Nanobody variants against a PemK/MazF family toxin

The target is a type II toxin-antitoxin system PemK/MazF family toxin from Bacillales.

Target sequence: MISKVKQGDVWLADVVFKGTRQTKQRPVIIVGNELALDVDVIIAPVTSQQPRNKFDVVLEYWEEAGLLKPSTARTSKIISIHGSELKRHLGVLHNHDLERVLHMCRNLF

Starting nanobody: EVQLLESGGGLVQPGGSLRLSCAASGFTVSSYYMSWVRQAPGKGPEWVSGIDNDDGSGYYADSVKGRFTISRDNSKNTLYLQMNSLRAEDTAVYYCARNGDIDLVPLFDYRGQGTLVTVSS

Co-folded model of the target and the binder:
């Protein structure tokens, strides 16, 4: 049985970078409403690097997310990927961090 | 050849302390994110603590925060875990692990054989 993907889940995923078509593995947050997408998921990538702009969100509860240290969500880099690119479930984002991430995603528009 | 050799485990009473060591060879400890991972009998691995290769900052699972301290001695190429205020639930085999090339993710490319810590009255 395939595990159901939920908004706020944190996964290790293969992500194809725009322009170069290079694939890199990195943590991603499921930001899309899973009820609207059944094959593709909308994700925001996570990095150990410092915030670069005002849309980046420093995750306060990185341990529950399955991460090794304080991390930054790049909400301005949201992308749709096929669900098969989700390789390993790492954790679930604490509601506090998820609210901040979704707030910034909404502010992109 | 990469090798990690843990030591310092043993039997200790609740409230006691132990210091674990991890002697590394075949690589420079300060060049990698290094972790302590533990596995209690009948359970899956649990990440305990890590030390950043960049600035040497220590990070801790909530279950050990305030009681355990990770450190390293670069001149001895050795990683340490100081464990204070030990509890029965800390009983486990403790492994020293090197993080692989995927940043932030607890996927380790090498680990040692482990050292047993038993906390019992």

Nothing here has been tested at the bench: the structures and the effects on binding are all computed predictions.

The first variant has threonine in place of Leu107, in the binder's CDR3 (numbering runs sequentially along each chain, with no antibody scheme). Should this edit be made, recognition of the target is predicted to improve. Leucine rests against the target's Arg88, which the smaller threonine only grazes. Meanwhile, the backbone of binder Pro106 gains a hydrogen bond to that arginine, binder Val105 meets target Leu12, and binder Trp47 meets target Glu63. The shorter side chain may let its neighbours settle closer. This variant becomes the reference, the best design so far, on which further edits are made.

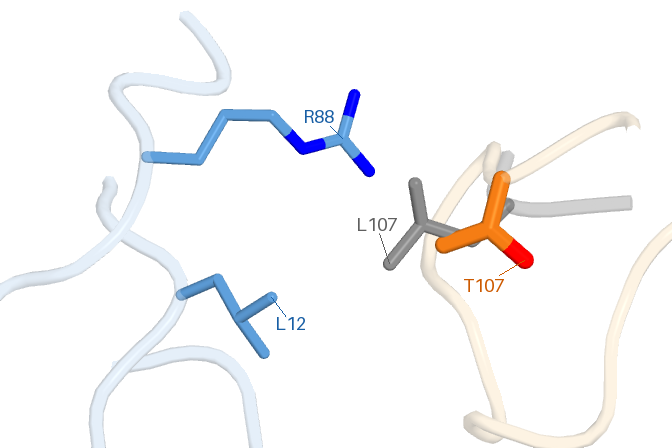
Threonine in place of Leu107 near target Leu12 and Arg88, with the old side chain gray, the new one orange and target residues blue. Here and below, any dashes link polar atoms that lie close in one sampled model; the text follows the consensus of the predictions, so the two can differ.

Carrying arginine in place of Leu104, also in CDR3, the binder is predicted to bind far less well than the reference. The leucine sits among the target's Pro27, Val46, Thr47, Ser48, Lys69 and Ser71, and makes a backbone-to-backbone hydrogen bond with target Leu68. With arginine, the binder cannot be placed reliably. A long, positive side chain probably fits poorly in a confined site bordered by a lysine, and the edit is dropped.

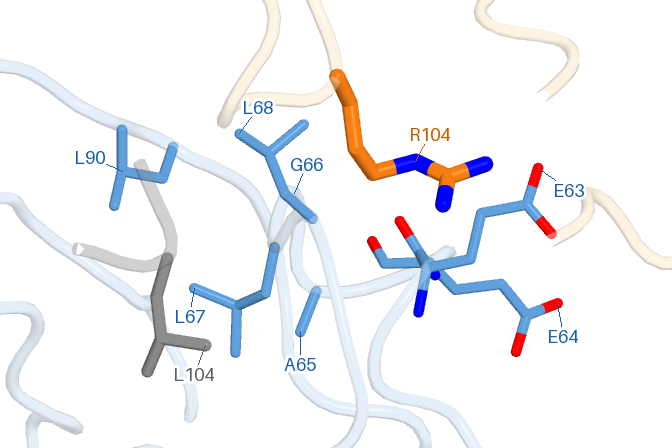
Arginine in place of Leu104, laid onto the earlier design's pose, with target Glu63 through Leu68 and Leu90.

The next variant has asparagine in place of both Asp52 in CDR2 and Leu104 in CDR3. I'd call the pair a predicted winner for binding. At binder position 52, a salt bridge to target Lys69 becomes a hydrogen bond. Asn104 keeps the backbone bond to target Leu68 and stays against Ser48 and Lys69, while trading leucine's wider packing for a hydrogen bond to target Ser71. Binder Trp47 loses target Glu63, and binder Ile102 loses target Leu12. An amide may suit this serine-lined site, but neither edit can take the credit alone. Both go into the new reference.

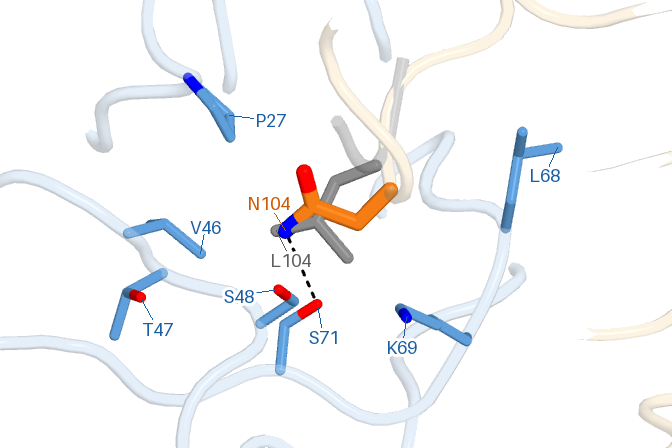
Asparagine in place of Leu104, with target Pro27, Val46, Thr47, Ser48, Leu68, Lys69 and Ser71.

Put simply, glutamine in place of Asp103, in CDR3, is expected to leave the binder sticking about as tightly as before. Aspartate hydrogen bonds to target Ser48 and lies against target Lys69, forming a salt bridge. Glutamine instead hydrogen bonds to that lysine, and binder Tyr33 loses its packing against target Leu68. The charge seems dispensable if a polar group still engages the lysine. The reference keeps Asp103.

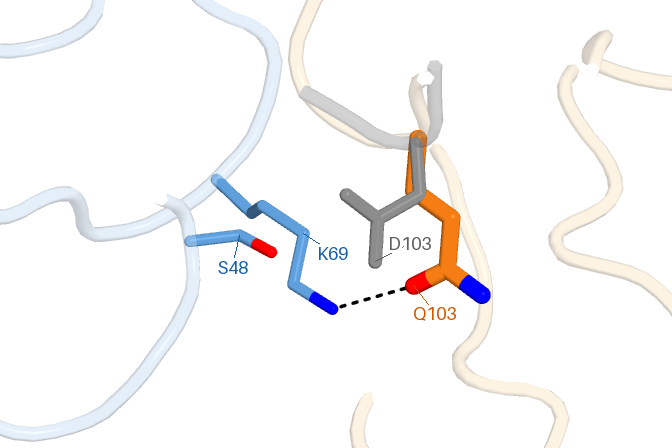
Glutamine in place of Asp103, with target Ser48 and Lys69.

With aspartate in place of Tyr33, in CDR1, modelled binding appears greatly diminished. Tyrosine hydrogen bonds to the backbone of target Leu68 and leans on both that residue and Lys69. The variant gives no trustworthy complex. Aspartate is much shorter, has no ring and normally cannot donate a hydrogen bond from its side chain, so it probably does neither job. Tyr33 stays.

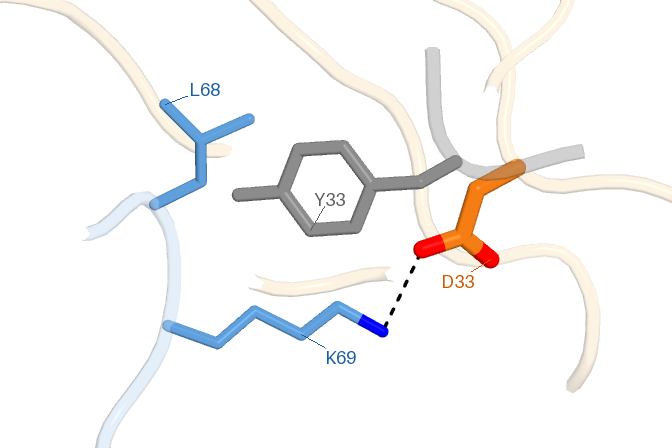
Aspartate in place of Tyr33, with target Leu68 and Lys69.

Should isoleucine go in place of Asn104 in CDR3, recognition of the target is predicted to deteriorate. Isoleucine keeps the backbone bond to target Leu68 and adds contact with the target's Pro27, Val46, Thr47 and Leu67. However, the hydrogen bond to target Ser71 disappears, and binder Tyr59 parts from target Trp62. I infer that a well-placed polar group is worth more here than extra hydrophobic surface. Asn104 is retained.

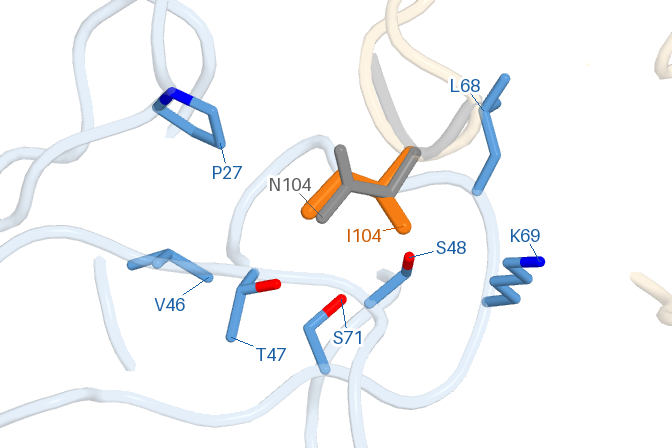
Isoleucine in place of Asn104, with target Pro27, Val46, Thr47, Ser48, Leu68, Lys69 and Ser71.

Carrying tryptophan in place of Asn52 in CDR2 and methionine in place of Phe108 in CDR3, the binder is severely impaired in computed binding. In the reference, Asn52 hydrogen bonds to target Lys69 and Phe108 sits against target Leu68. No dependable bound arrangement emerges for the variant. Tryptophan could crowd the lysine, or flexible methionine could support the leucine less well than a ring, but the effects cannot be separated. Neither edit is kept.

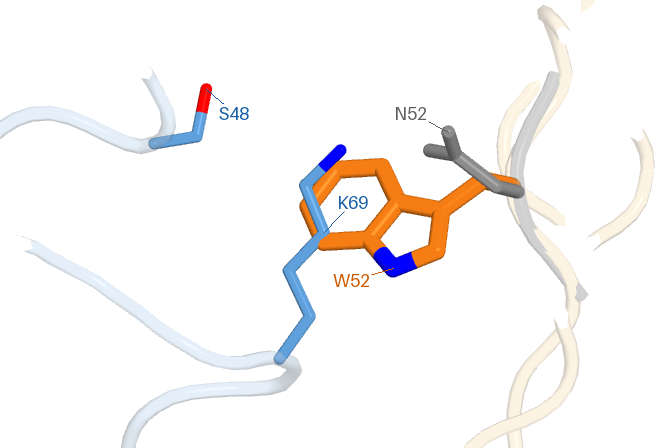
Tryptophan in place of Asn52, laid onto the earlier design's pose, with target Ser48 and Lys69.

Next come asparagine in place of Ile102 and threonine in place of Pro106, both in CDR3. I'd call this pair a heavy loser for predicted binding. Ile102 normally touches target Gln25, while Pro106 rests on target Leu68 and bonds through its backbone to target Arg88. The variant's position on the target is too uncertain to read contacts from. Losing proline may loosen the loop, though this variant alone cannot assign blame. The reference is unchanged.

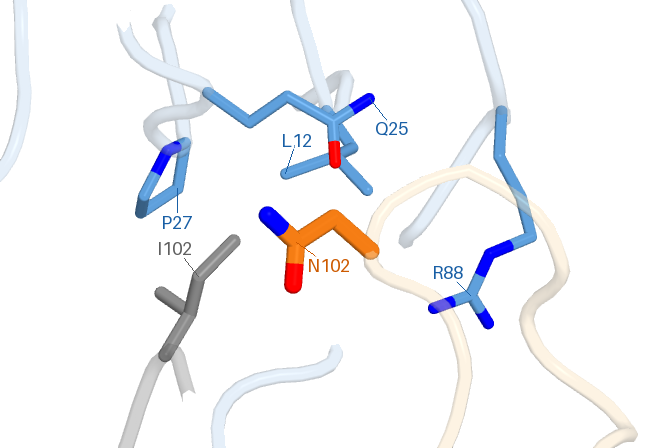
Asparagine in place of Ile102, laid onto the earlier design's pose, with target Leu12, Gln25, Pro27 and Arg88.

Put simply, tryptophan in place of Tyr33 in CDR1 is predicted to make the binder stick far less tightly. No convincing complex forms to replace tyrosine's contacts with target Leu68 and Lys69. Tryptophan is aromatic too, but it is bulkier and lacks the hydroxyl. Together with the aspartate result, this suggests that the site needs tyrosine's particular shape and reach to the target backbone. The edit is discarded.

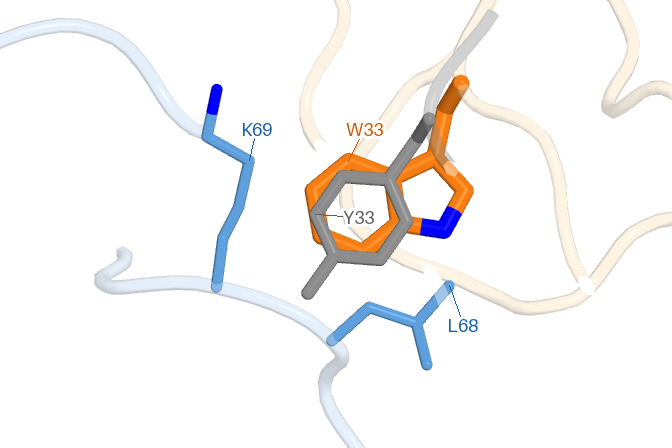
Tryptophan in place of Tyr33, with target Leu68 and Lys69.

With asparagine in place of Ile102 as the only edit, modelled binding appears essentially unaffected. This CDR3 residue exchanges packing against target Gln25 for a hydrogen bond to its backbone, while binder Val105 loses touch with target Leu90. The position seems to accept either chemistry, which points to Thr106, alone or in combination, as the trouble in the earlier pair. The reference keeps Ile102.

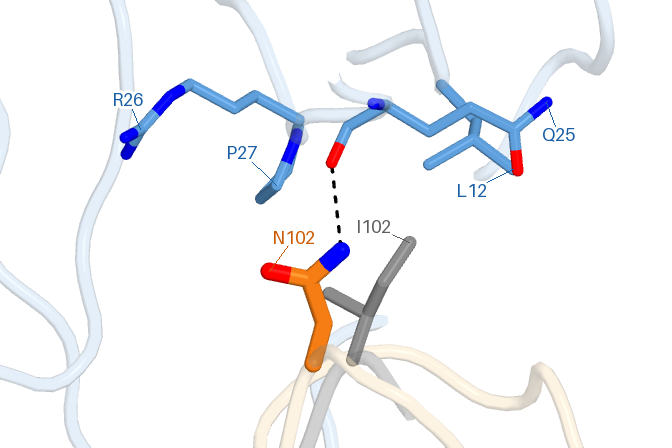
Asparagine in place of Ile102, with target Leu12, Gln25, Arg26 and Pro27.

Should tyrosine go in place of Asp103 in CDR3, recognition is expected to deteriorate. The hydrogen bond to target Ser48 and the salt bridge to target Lys69 vanish, and the ring only brushes the target's Leu68 and Lys69. Binder Tyr59 also loses target Trp62. Unlike glutamine, tyrosine supplies no replacement bond to the lysine, which may explain the difference. It is not carried forward.

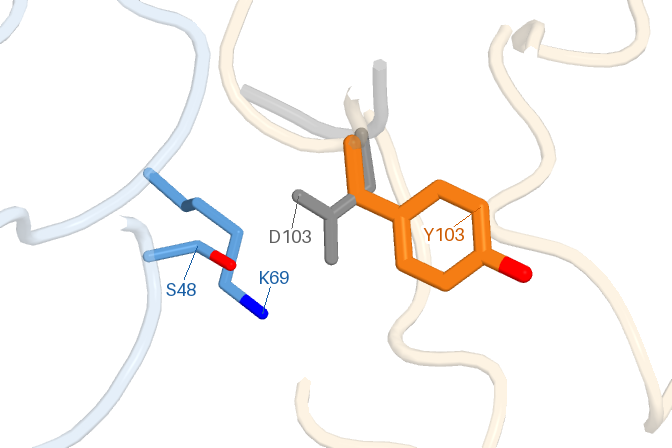
Tyrosine in place of Asp103, with target Ser48 and Lys69.

Carrying tryptophan in place of Asp103, the binder is greatly impaired in predicted binding relative to the reference. The indole finds target Thr47, but aspartate's interactions with target Ser48 and Lys69 are gone. Bulk seems a poor substitute for polar bonds at this point in CDR3, so Asp103 stays.

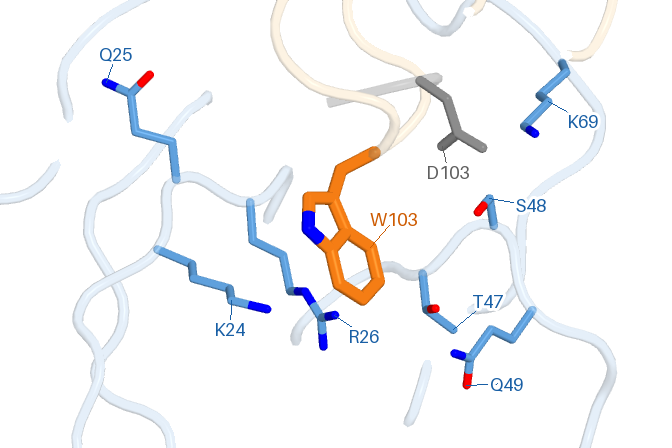
Tryptophan in place of Asp103, with target Lys24 through Arg26, Thr47 through Gln49, and Lys69.

I'd call glutamine in place of Tyr59, in CDR2, a predicted loser for binding. Tyrosine spans the target's Trp62, Lys69 and Pro70, whereas glutamine contacts target Leu68 and hydrogen bonds to its backbone. The wider interface rearranges too. Binder Asp54 and Asp101 gain salt bridges to target Lys69 and Arg26 respectively, and binder Ile102 meets that arginine. But binder Tyr33 loses its bond to target Leu68 and its contact with Lys69, and binder Trp47 leaves target Trp62. The new salt bridges apparently do not repay what the aromatic residues lose. Tyr59 is retained.

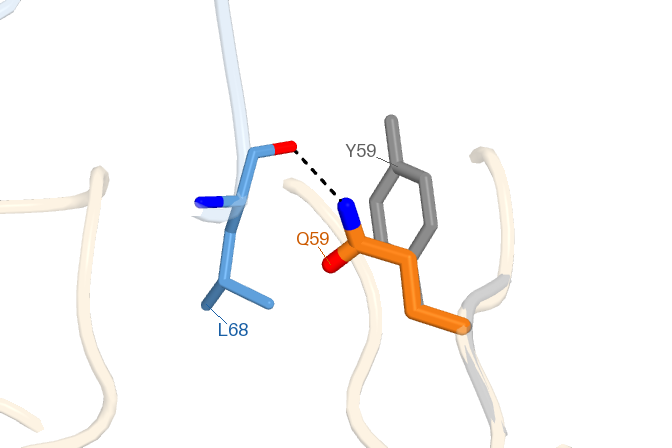
Glutamine in place of Tyr59, with the old binder laid onto the new pose and target Leu68 shown.

Another variant has aspartate in place of Asn52 in CDR2 and tyrosine in place of Phe108 in CDR3. Put simply, it is computed to stick about as well as the reference. Asp52 restores the salt bridge to target Lys69, while Tyr108 only skims target Leu68, where phenylalanine makes fuller contact. The edits might each be neutral or might cancel out. Neither is adopted.

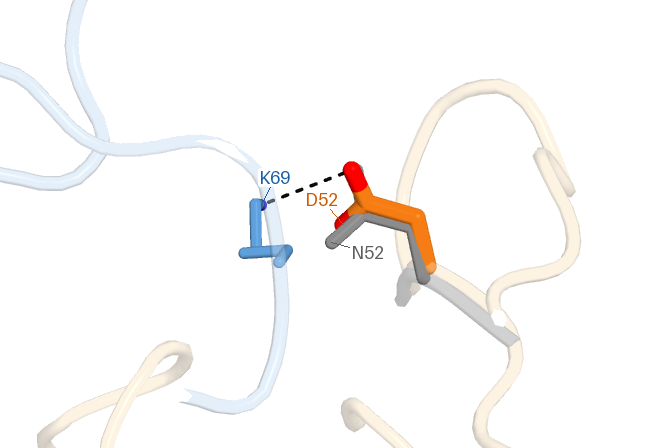
Aspartate in place of Asn52, with target Lys69.

With alanine in place of Pro106, in CDR3, predicted binding appears sharply diminished. Proline lies against target Leu68 with its backbone bonded to target Arg88, whereas the alanine variant has no reliable placement. Alanine could in principle make the same backbone bond, so the ring's packing and rigidity are probably what count. That also fits the earlier variant containing Thr106. The proline stays.

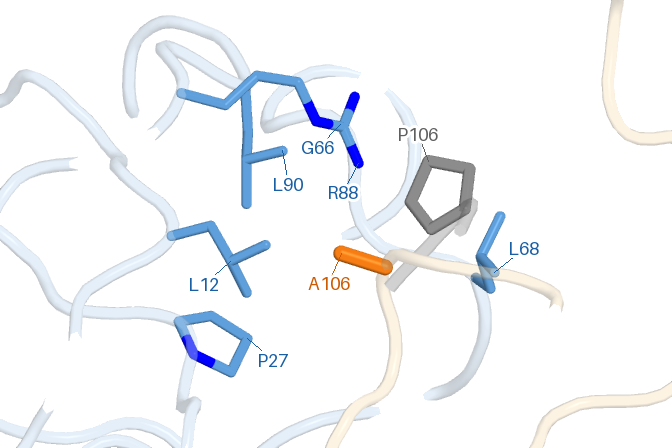
Alanine in place of Pro106, with target Leu12, Pro27, Gly66, Leu68, Arg88 and Leu90.

Should arginine go in place of Asp103 in CDR3, recognition is predicted to deteriorate drastically. There is no credible complex to inspect, but the edit puts a long, positive side chain where aspartate pairs with target Lys69 and bonds to target Ser48. Repulsion and crowding are both plausible, and the edit is dropped.

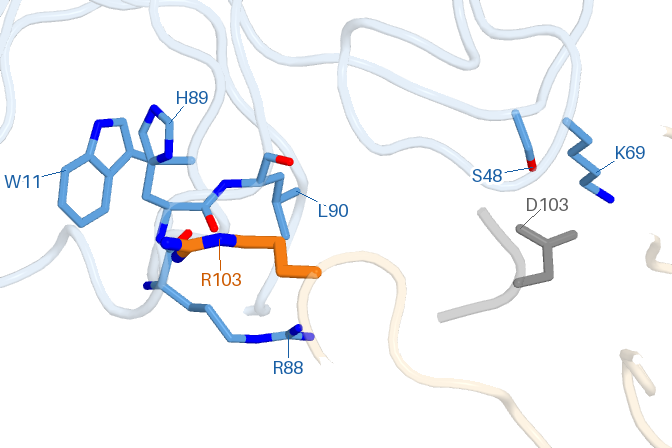
Arginine in place of Asp103, laid onto the earlier design's pose, with target Trp11, Ser48, Lys69 and Arg88 through Leu90.

Carrying leucine in place of Thr107, in CDR3, the binder is improved in predicted binding over the reference. Threonine lightly touches the target's Leu12 and Arg88. Leucine does the same and also grazes target Gln25, while binder Val105 loses target Leu12. These contacts do not explain the gain. The edit reverses the first one, so the preference here may depend on the asparagines now at binder positions 52 and 104. Leu107 is carried forward.

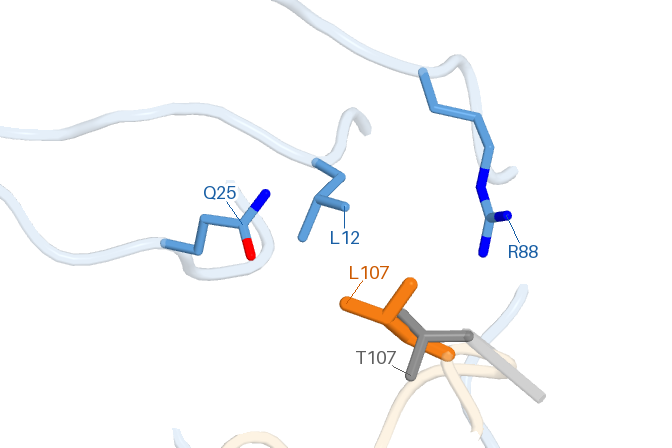
Leucine in place of Thr107, with target Leu12, Gln25 and Arg88.

That variant is the best overall. It differs from the start only by asparagine in place of Asp52 and Leu104, yet it is predicted to bind far better, and its interface is modelled with confidence.

Final nanobody: EVQLLESGGGLVQPGGSLRLSCAASGFTVSSYYMSWVRQAPGKGPEWVSGINNDDGSGYYADSVKGRFTISRDNSKNTLYLQMNSLRAEDTAVYYCARNGDIDNVPLFDYRGQGTLVTVSS

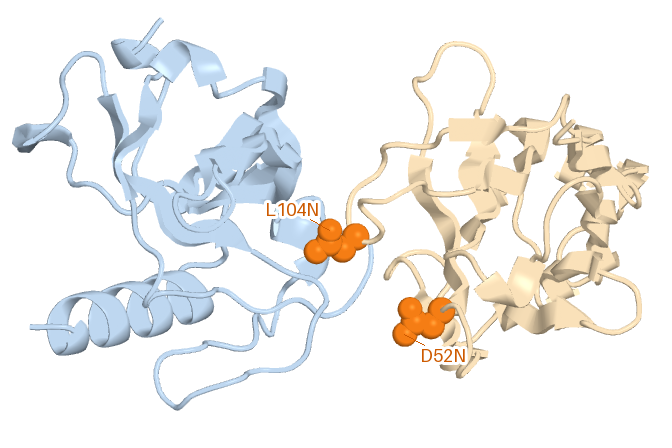
The whole final complex, with the target pale blue, the binder pale orange and the side chains that differ from the start as orange spheres.

The predictions favor a binder that surrounds the target's loop residues Leu68 and Lys69. The leucine is met by rings from the binder's Tyr33, Trp47, Pro106 and Phe108, while binder Tyr59 covers target Trp62, Lys69 and Pro70. Single edits give the clearest support for tyrosine at 33 and proline at 106, followed by tyrosine at 59. Around the lysine, the predictions favor modestly sized polar side chains on the binder: asparagine or possibly aspartate at 52, aspartate or glutamine at 103, and asparagine at 104, where it can reach target Ser71. Binder position 102 accepts isoleucine or asparagine, and the choice at 107 appears to depend on context. They argue against arginine at 103 or 104, large aromatics at 103, trading the amide at 104 for more hydrophobic contact, and replacing the tyrosines or proline that hold the target loop.